A lysine on a loop of the target, the protein component of ribonuclease P, sat among acidic and hydrophobic side chains from the CDR3 of the starting nanobody. Beside it lay a hydrophobic patch of strand and helix residues, bordered by an arginine.

Target: MRRIGNTPILKENEIKRVFENPKRISSDSFILLYKDGKEKKVAFTVKKGNYRTIVERNRMKRILRKLFVENESEFDKNLNYVFIANRKILTKDIEKLKEEFSDIVKKVKEV

Starting nanobody: QVQLVESGGGSVQAGGSLRLSCAASGNTSSIYNMGWFRQGPGKEREGVASITRSSGRTYYTDSVKGRFTISQDNAKNTIYLQMNSLKPEDTAMYFCAGDDLPINLFDLAGWIDYWGRGTQVTVSS

The two are predicted to dock like this:
């Protein structure tokens, strides 16, 4: 089973299920979609847009995964999470990204 | 790479009709929603109409409901905006928009990835 940290990764069909009328938390750099599940699972995706390269996409996913792992224990509910990153994360200051992500964590803990 | 190309803009008298088209080309299979935005003189850009390609579900801003109809021909990767009962306040540059996320285009704000160059619609009294 594929994992990031201690959290299983959502399969493609599970991601599609989350996209069907998900709950949403948004910030300037990130969108978090989530839905009830049998266990905590996660996926990371990025906005493709025009003119994106595979290298840029992989770097964006790596930034997302790192932010998630640094906050992994705060996601303590049996939810299926899909994190989506805007291309701007490639040029934003990492401390601002951490603040944005921390705010998303606070909001999702209140649900 | 996705390219959106609008056509059908022009000048018309109040009460008249116009039909806009937007053809999508390139890697269009990833596009979930397509729609129309407009920007009038001295105004902020606003959503007009949007359609979900897979379901055909539509959304409209209140000021155009009953007058404008969005439709699609997925075989041609094209959407249309039929604009009836046009008013001077409909005067704007109309932009085709599209995105890969399953989120209503009106809610994406600055997250929309695909934009056309726009087509001018002018409604004279």
């Amino acid at each position: 089973m594929r994992r990031i940290g201690n959290t299983p990764i959502l399969k493609e069909n599970e991601i599609k299920r989350v996209f069907e009328n998900p709950k949403r938390i948004s910030s300037d750099s990130f969108i978090l979609l989530y839905k009830d599940g049998k266990e905590k699972k996660v996926a990371f995706t990025v906005k493709k847009g025009n003119y994106r390269t595979i290298v840029e996409r992989n770097r964006m996913k790596r930034i997302l995964r790192k932010l998630f792992v640094e906050n992994e224990s705060e996601f303590d509910k049996n939810l299926n999470y899909v994190f989506i990153a805007n291309r701007k994360i490639l040029t934003k200051d990492i401390e601002k990204l951490k603040e944005e992500f921390s705010d998303i964590v606070k909001k999702v803990k209140e649900v | 790479q996705v390219q959106l190309v609008e056509s059908g803009g022009g000048s018309v008298q109040a009460g008249g009709s116009l039909r806009l088209s937007c053809a999508a080309s390139g890697n269009t299979s990833s596009i979930y929603n397509m729609g129309w935005f407009r920007q009038g003189p001295g105004k902020e850009r606003e959503g007009v109409a949007s359609i979900t390609r897979s379901s055909g579900r539509t959304y409209y801003t209140d000021s155009v409901k009953g007058r404008f109809t969005i439709s699609q021909d997925n075989a041609k990767n094209t959407i249309y905006l039929q604009m009836n009962s046009l008013k001077p306040e409909d005067t704007a540059m109309y932009f085709c928009a599209g995105d890969d996320l399953p989120i209503n285009l009106f809610d994406l704000a600055g997250w929309i990835d695909y934009w056309g160059r726009g087509t001018q619609v002018t409604v004279s009294s």

All structures and binding outcomes here were computed, not measured. Numbering is sequential along each chain, with no antibody scheme. Every mutation was made in the nanobody, and each design was compared with its parent, the best design up to that point.

## Design 1: I103V

I103V lowered predicted affinity. In CDR3, I103 had rested against the target's R24 and I31, and with valine the complex could not be placed reliably. The shorter side chain may have filled that space less well.

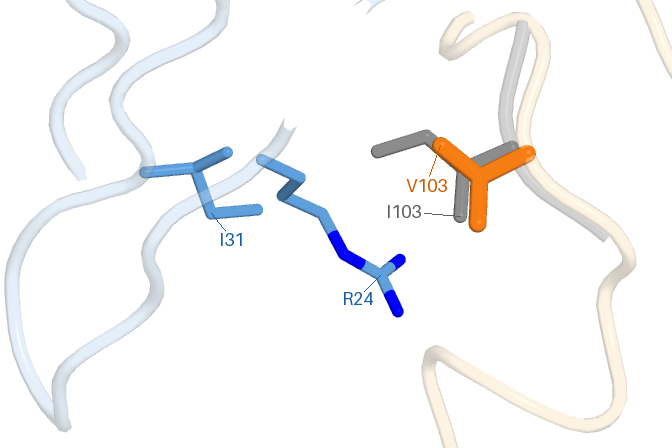
I103V laid onto the parent's pose by target R24 and I31, with the old side chain gray, the new one orange and target residues blue. In every panel, a dashed line is a polar contact in that particular model; the text follows the consensus of the predictions, so the two can differ.

## Design 2: N33L+G110N

With N33L+G110N, predicted binding was stronger, and this became the parent. Position 33 in CDR1 made no lasting contact either way. In CDR3, N110 formed a hydrogen bond to target D28 that glycine had lacked.

Elsewhere, the binder's D100 engaged target K47 and the K48 backbone, I103 traded R24 and I31 for P22, and V2 lost its backbone bond to N50. The new bond to D28 may have helped, but neither mutation was tested alone.

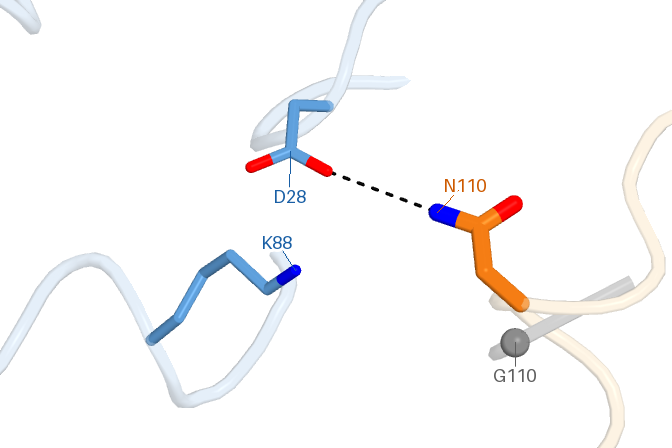
G110N with target D28 and K88.

## Design 3: L105I

L105I was expected to enhance affinity and was carried forward. Both side chains only grazed target R24 and I31, so contacts did not explain the gain. Isoleucine's branching near the backbone may have favored a useful CDR3 shape.

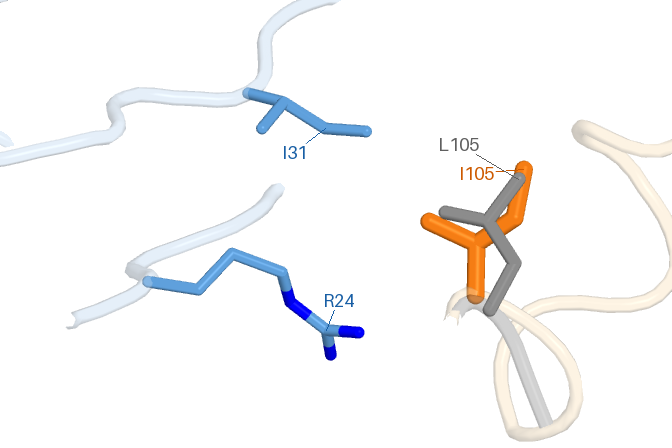
L105I beside target R24 and I31.

## Design 4: S55D

S55D left predicted affinity about the same, and the parent stayed. Neither serine nor aspartate at this CDR2 position engaged the target, so the added charge apparently had no partner.

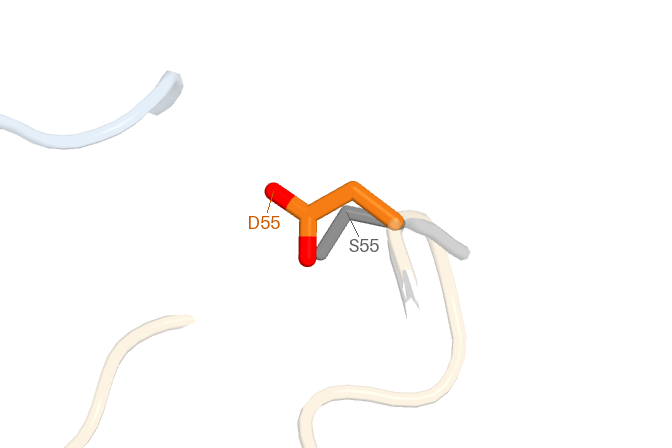
S55D, with no target residue close enough to draw.

## Design 5: I103V+L108D

I103V+L108D was predicted to bind far more weakly. V103 kept its contact with target L33 but lost P22. In the same loop, L108 had lain across target R24, S26 and I31, whereas aspartate held none of them, despite the arginine's opposite charge. The binder's W111 also lost contact with S27 and K47. Both mutations removed nonpolar surface, a likely cost on this patch, though their shares could not be separated.

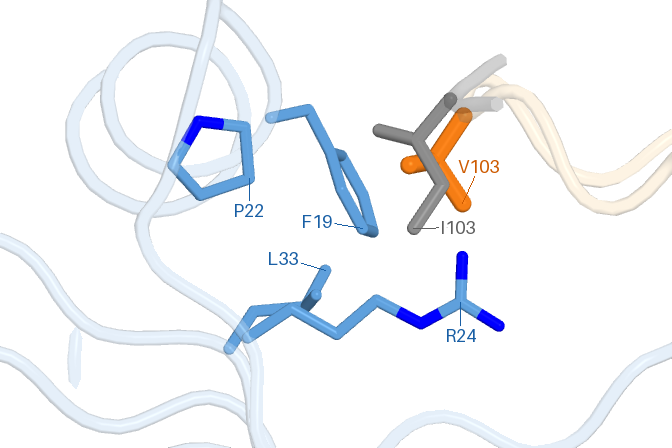
I103V with target F19, P22, R24 and L33.

## Design 6: I103T+D113G

Predicted affinity was much lower for I103T+D113G, which had no dependable modelled complex. Threonine put a hydroxyl where isoleucine had met the nonpolar P22 and L33 of the target. Glycine removed the CDR3 carboxylate that had formed a salt bridge with target K47 and a hydrogen bond with N50. Either loss could have been responsible.

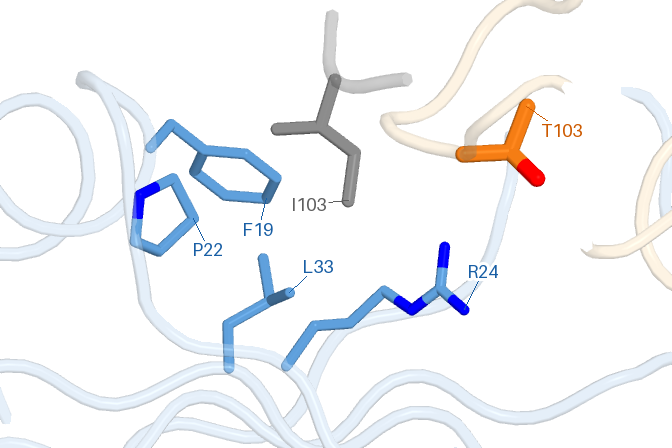
I103T laid onto the parent's pose, with target F19, P22, R24 and L33.

## Design 7: W111F

W111F made little difference to predicted binding and was not kept. The CDR3 tryptophan had touched target S29, F30, I31, K47, I84, A85 and N86, with hydrogen bonds to the S27 backbone and, through its own backbone, to K47.

Phenylalanine retained S29, F30, I31, N86 and the backbone bond to K47, and added D28. Meanwhile the binder's L101 and I103 reached target F19, and N110 bonded to the D28 backbone. These gains may have offset the smaller ring.

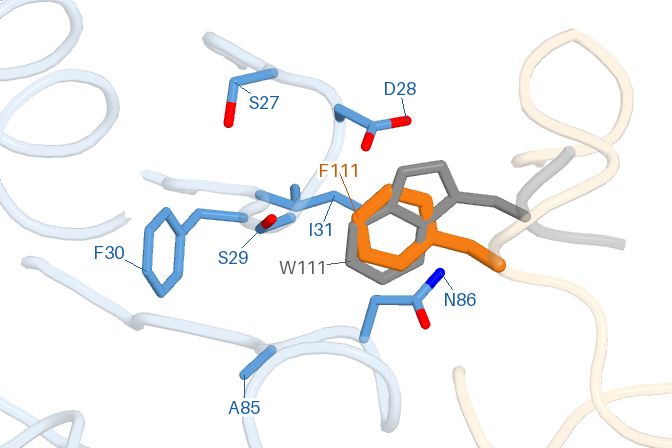
W111F among target S27 to I31, A85 and N86.

## Design 8: D107G

D107G was expected to reduce affinity. This CDR3 aspartate had formed a salt bridge with target R24, and glycine offered no replacement. The binder's R57 also left N21, although I103 gained F19. The charge pair probably mattered, and glycine may have loosened the loop as well.

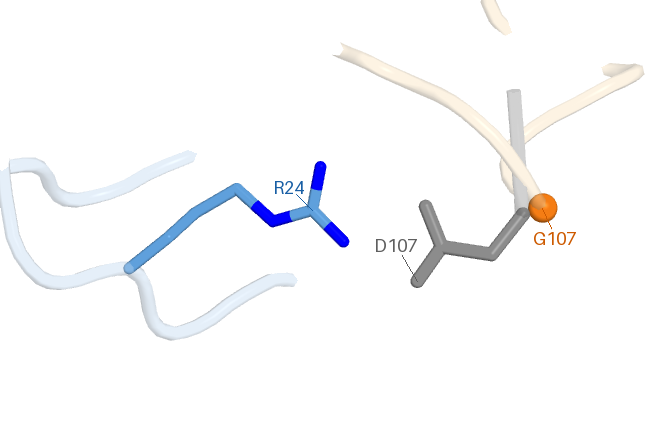
D107G beside target R24.

## Design 9: W111Y

For W111Y, predicted binding was weaker. Tyrosine hydrogen-bonded to the target backbone at S27, S29 and F30 and stayed against F30, I31 and N86, but gave up I84 and A85. The binder's D100 lost its bond to G49. Since phenylalanine had been tolerated, the hydroxyl was the likely liability: its new bonds may not have repaid the cost of taking it out of water.

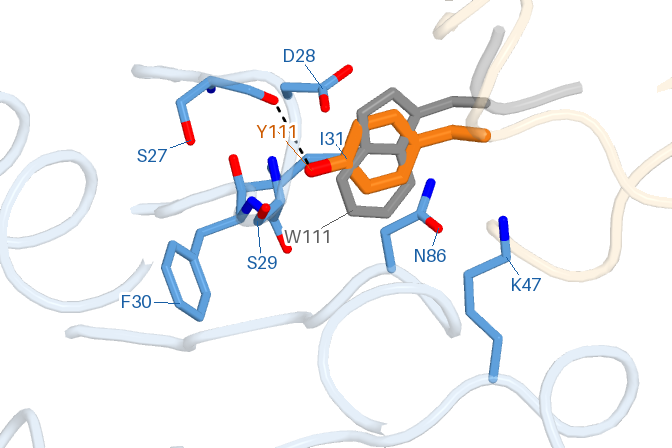
W111Y among target S27 to I31, K47 and N86.

## Design 10: W111D+D113H

W111D+D113H ranked far lower, and its position on the target was uncertain. Aspartate replaced the broad ring that had covered target F30, I31 and their neighbors with a small charged group. Histidine removed the negative charge paired with K47. Both changes plausibly hurt.

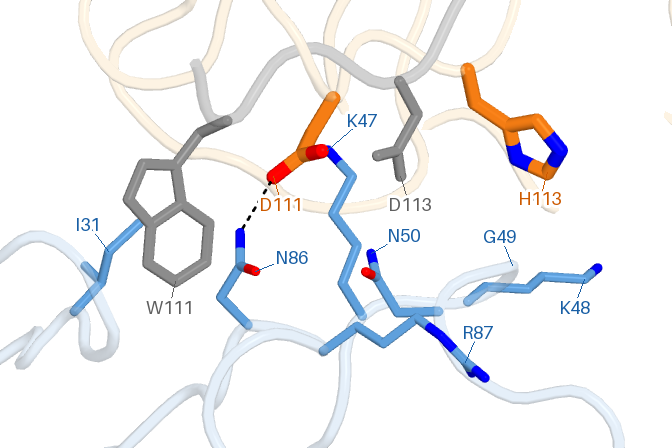
W111D+D113H with target I31, K47 to N50, N86 and R87.

## Design 11: I103L+N104T

Predicted affinity fell sharply with I103L+N104T, and no reliable binding mode emerged. I103 had contacted target P22 and L33, while the backbone of N104 had bonded to R24. Leucine preserves size and threonine can make the same backbone bond, so altered branching or loop shape may have been the problem.

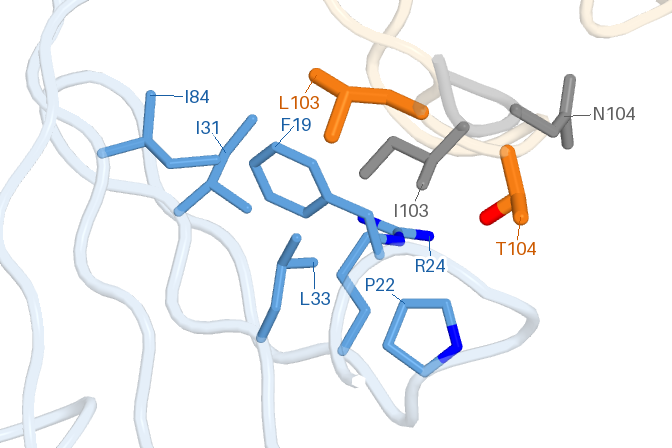
I103L+N104T near target F19, P22, R24, I31, L33 and I84.

## Design 12: L101F+I103P

L101F+I103P was expected to reduce affinity greatly, and the model could not settle on a complex. In CDR3, L101 had fitted against target K47 and I84, and I103 against P22 and L33. Phenylalanine may have crowded its site, or proline may have bent the loop away from the patch.

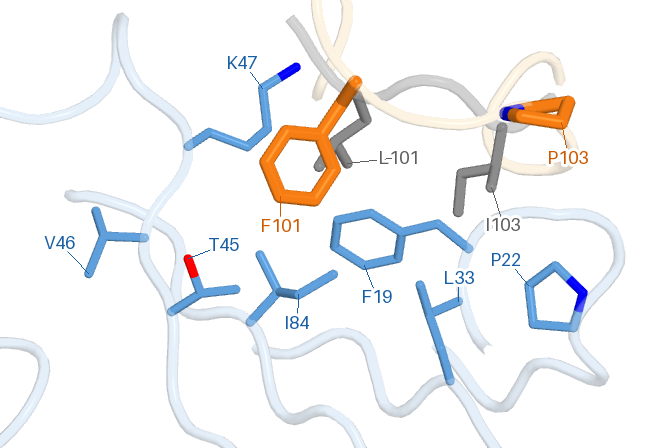
L101F+I103P near target F19, P22, L33, K47 and I84.

## Design 13: I105M

With I105M, predicted binding was much weaker. Isoleucine had only brushed target R24 and I31, and methionine made no persistent contact. So small a contact change did not explain the drop. A flexible, unbranched side chain may have supported the loop poorly.

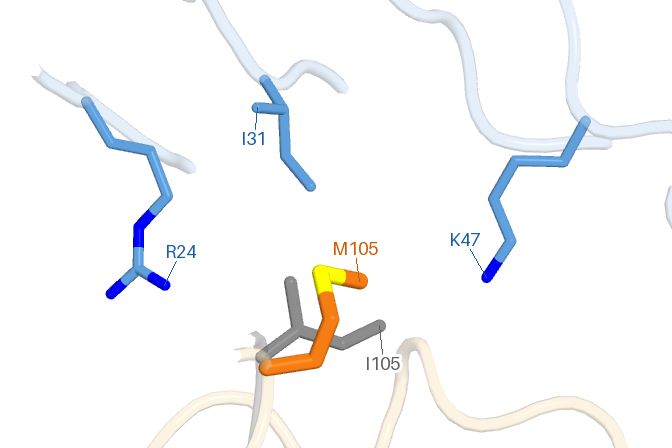
I105M with target R24, I31 and K47.

## Design 14: D99E+D100F

D99E+D100F had far lower predicted affinity. At CDR3 position 99, glutamate preserved the salt bridge to target K47. Phenylalanine, however, could not replace the hydrogen bonds from D100 to the backbone of K48 and G49. The binder's D113 also lost N50, and R57 lost N21. This pointed toward position 100, without clearing the longer glutamate.

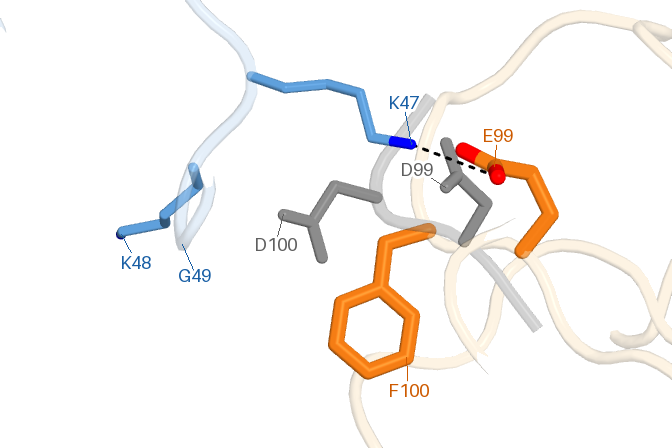
D99E+D100F by target K47, K48 and G49.

## Design 15: Y59F+L101V

Y59F+L101V was predicted to bind more weakly. Position 59 in CDR2 did not engage the target with either ring. V101 still touched target K47 but no longer reached I84, making lost hydrophobic contact the likelier cause.

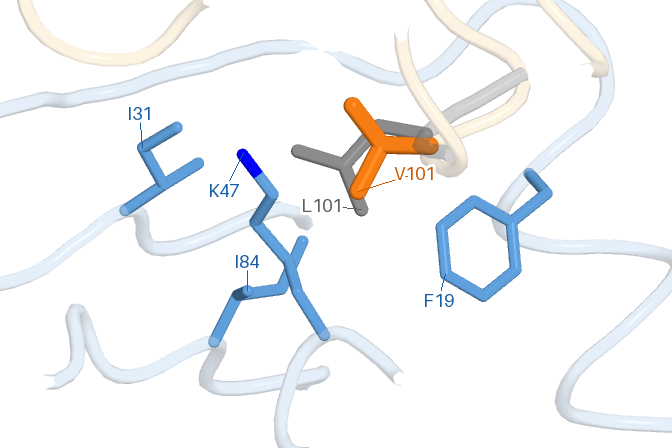
L101V with target F19, I31, K47 and I84.

## Design 16: R57K+D99Y

R57K+D99Y brought a large fall in predicted affinity. Lysine in CDR2 did not keep the contact R57 had made with target N21. Tyrosine abolished the salt bridge from position 99 to K47, and the binder's I103 slipped off P22. The lost charge pair was the more obvious suspect, although the mutations were not separated.

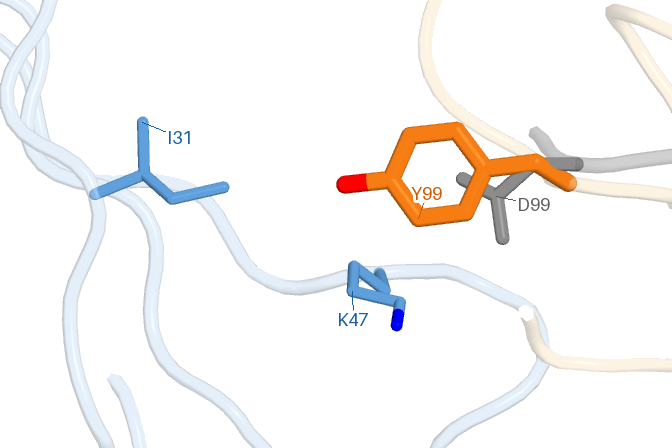
D99Y with target I31 and K47.

## Design 17: I105L+I112L

I105L+I112L ranked about level with the parent and was not kept. L105 lightly touched target R24, I31 and K47, while neither residue at CDR3 position 112 engaged the target. The binder's D113 switched from N50 to G49, D100 lost G49, and N110 gained a backbone bond to N86. Leucine at 105 had earlier ranked below isoleucine, so I112L may have compensated.

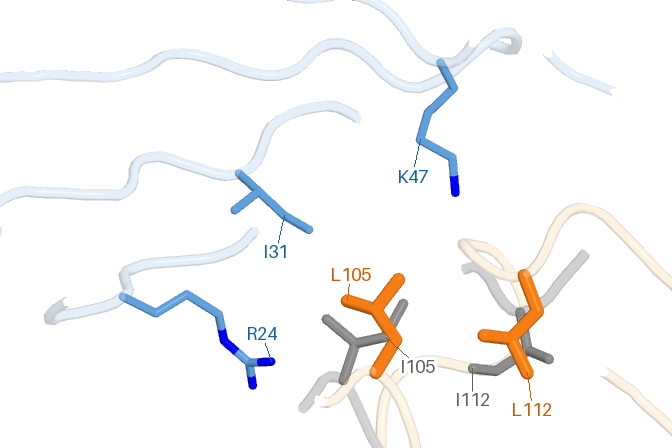
I105L+I112L with target R24, I31 and K47.

## Design 18: T52I+A109P

Predicted affinity was higher with T52I+A109P, which became the parent. Neither position 52 in CDR2 nor 109 in CDR3 held a target contact before or after, but the binder's I103 gained target F19. Proline may have stiffened CDR3, or isoleucine may have supported it from within the nanobody. Neither could be credited alone.

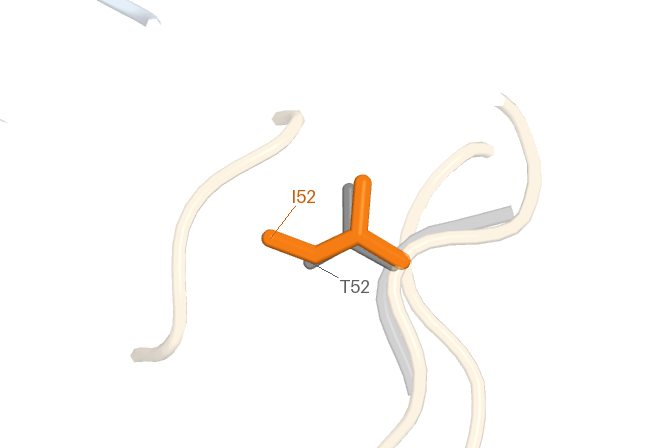
T52I, with no target residue near enough to draw.

## Design 19: L101N+L108W

L101N+L108W was predicted to bind much more weakly, with no trustworthy placement on the target. Asparagine put a polar amide where leucine had met target K47 and I84. Tryptophan may have been too bulky for the space L108 had occupied against R24, S26 and I31.

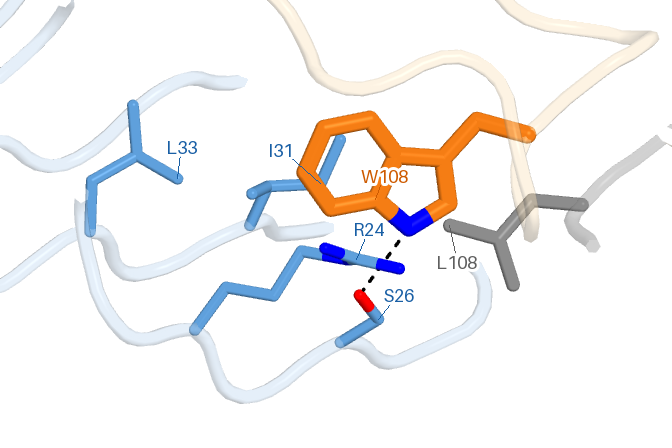
L108W with target R24, S26, I31 and L33.

## The resulting nanobody

Design 18 was the best overall, carrying N33L, T52I, L105I, A109P and G110N. It ranked far above the start, and its predicted interface was confident. None of the mutated positions made a firm target contact in that model, including N110, which suggested that the gains came largely through the shape of the loops.

Final sequence: QVQLVESGGGSVQAGGSLRLSCAASGNTSSIYLMGWFRQGPGKEREGVASIIRSSGRTYYTDSVKGRFTISQDNAKNTIYLQMNSLKPEDTAMYFCAGDDLPINIFDLPNWIDYWGRGTQVTVSS

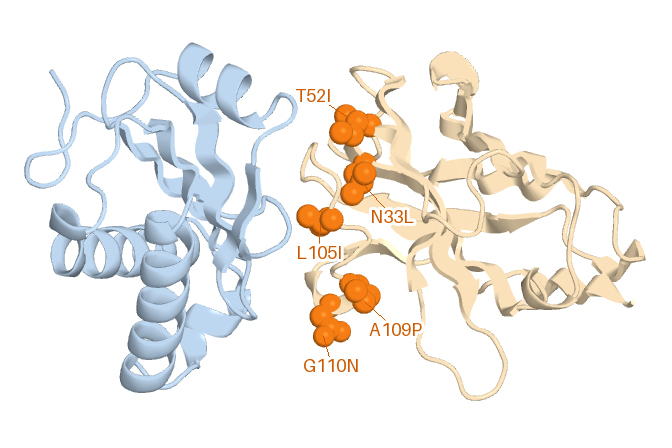
The final complex, with the target pale blue, the binder pale orange and side chains that differ from the start as orange spheres.

## What the target wants

The predictions favored an interface carried almost entirely by CDR3, with acidic side chains around a hydrophobic center. The binder's D99 and D113 paired with target K47, D100 bonded to the K48 backbone, and D107 paired with R24. Every design that removed one of these acids ranked lower, though only D107 was tested alone.

In the center, the predictions favored close-fitting nonpolar residues: L101 against target K47 and I84, P102 against F19, I103 against F19, P22 and L33, and L108 against R24, S26 and I31. Position 111 suited tryptophan or phenylalanine over target F30 and I31. Isoleucine was the preferred residue at 105 despite its slight contact.

The computed results argued against shortening I103, placing tyrosine at 111 or methionine at 105. On the evidence of paired mutations, they also discouraged polar or bulkier replacements at 101 and 108. Improvements in predicted affinity came from keeping the central contacts and changing the residues around them.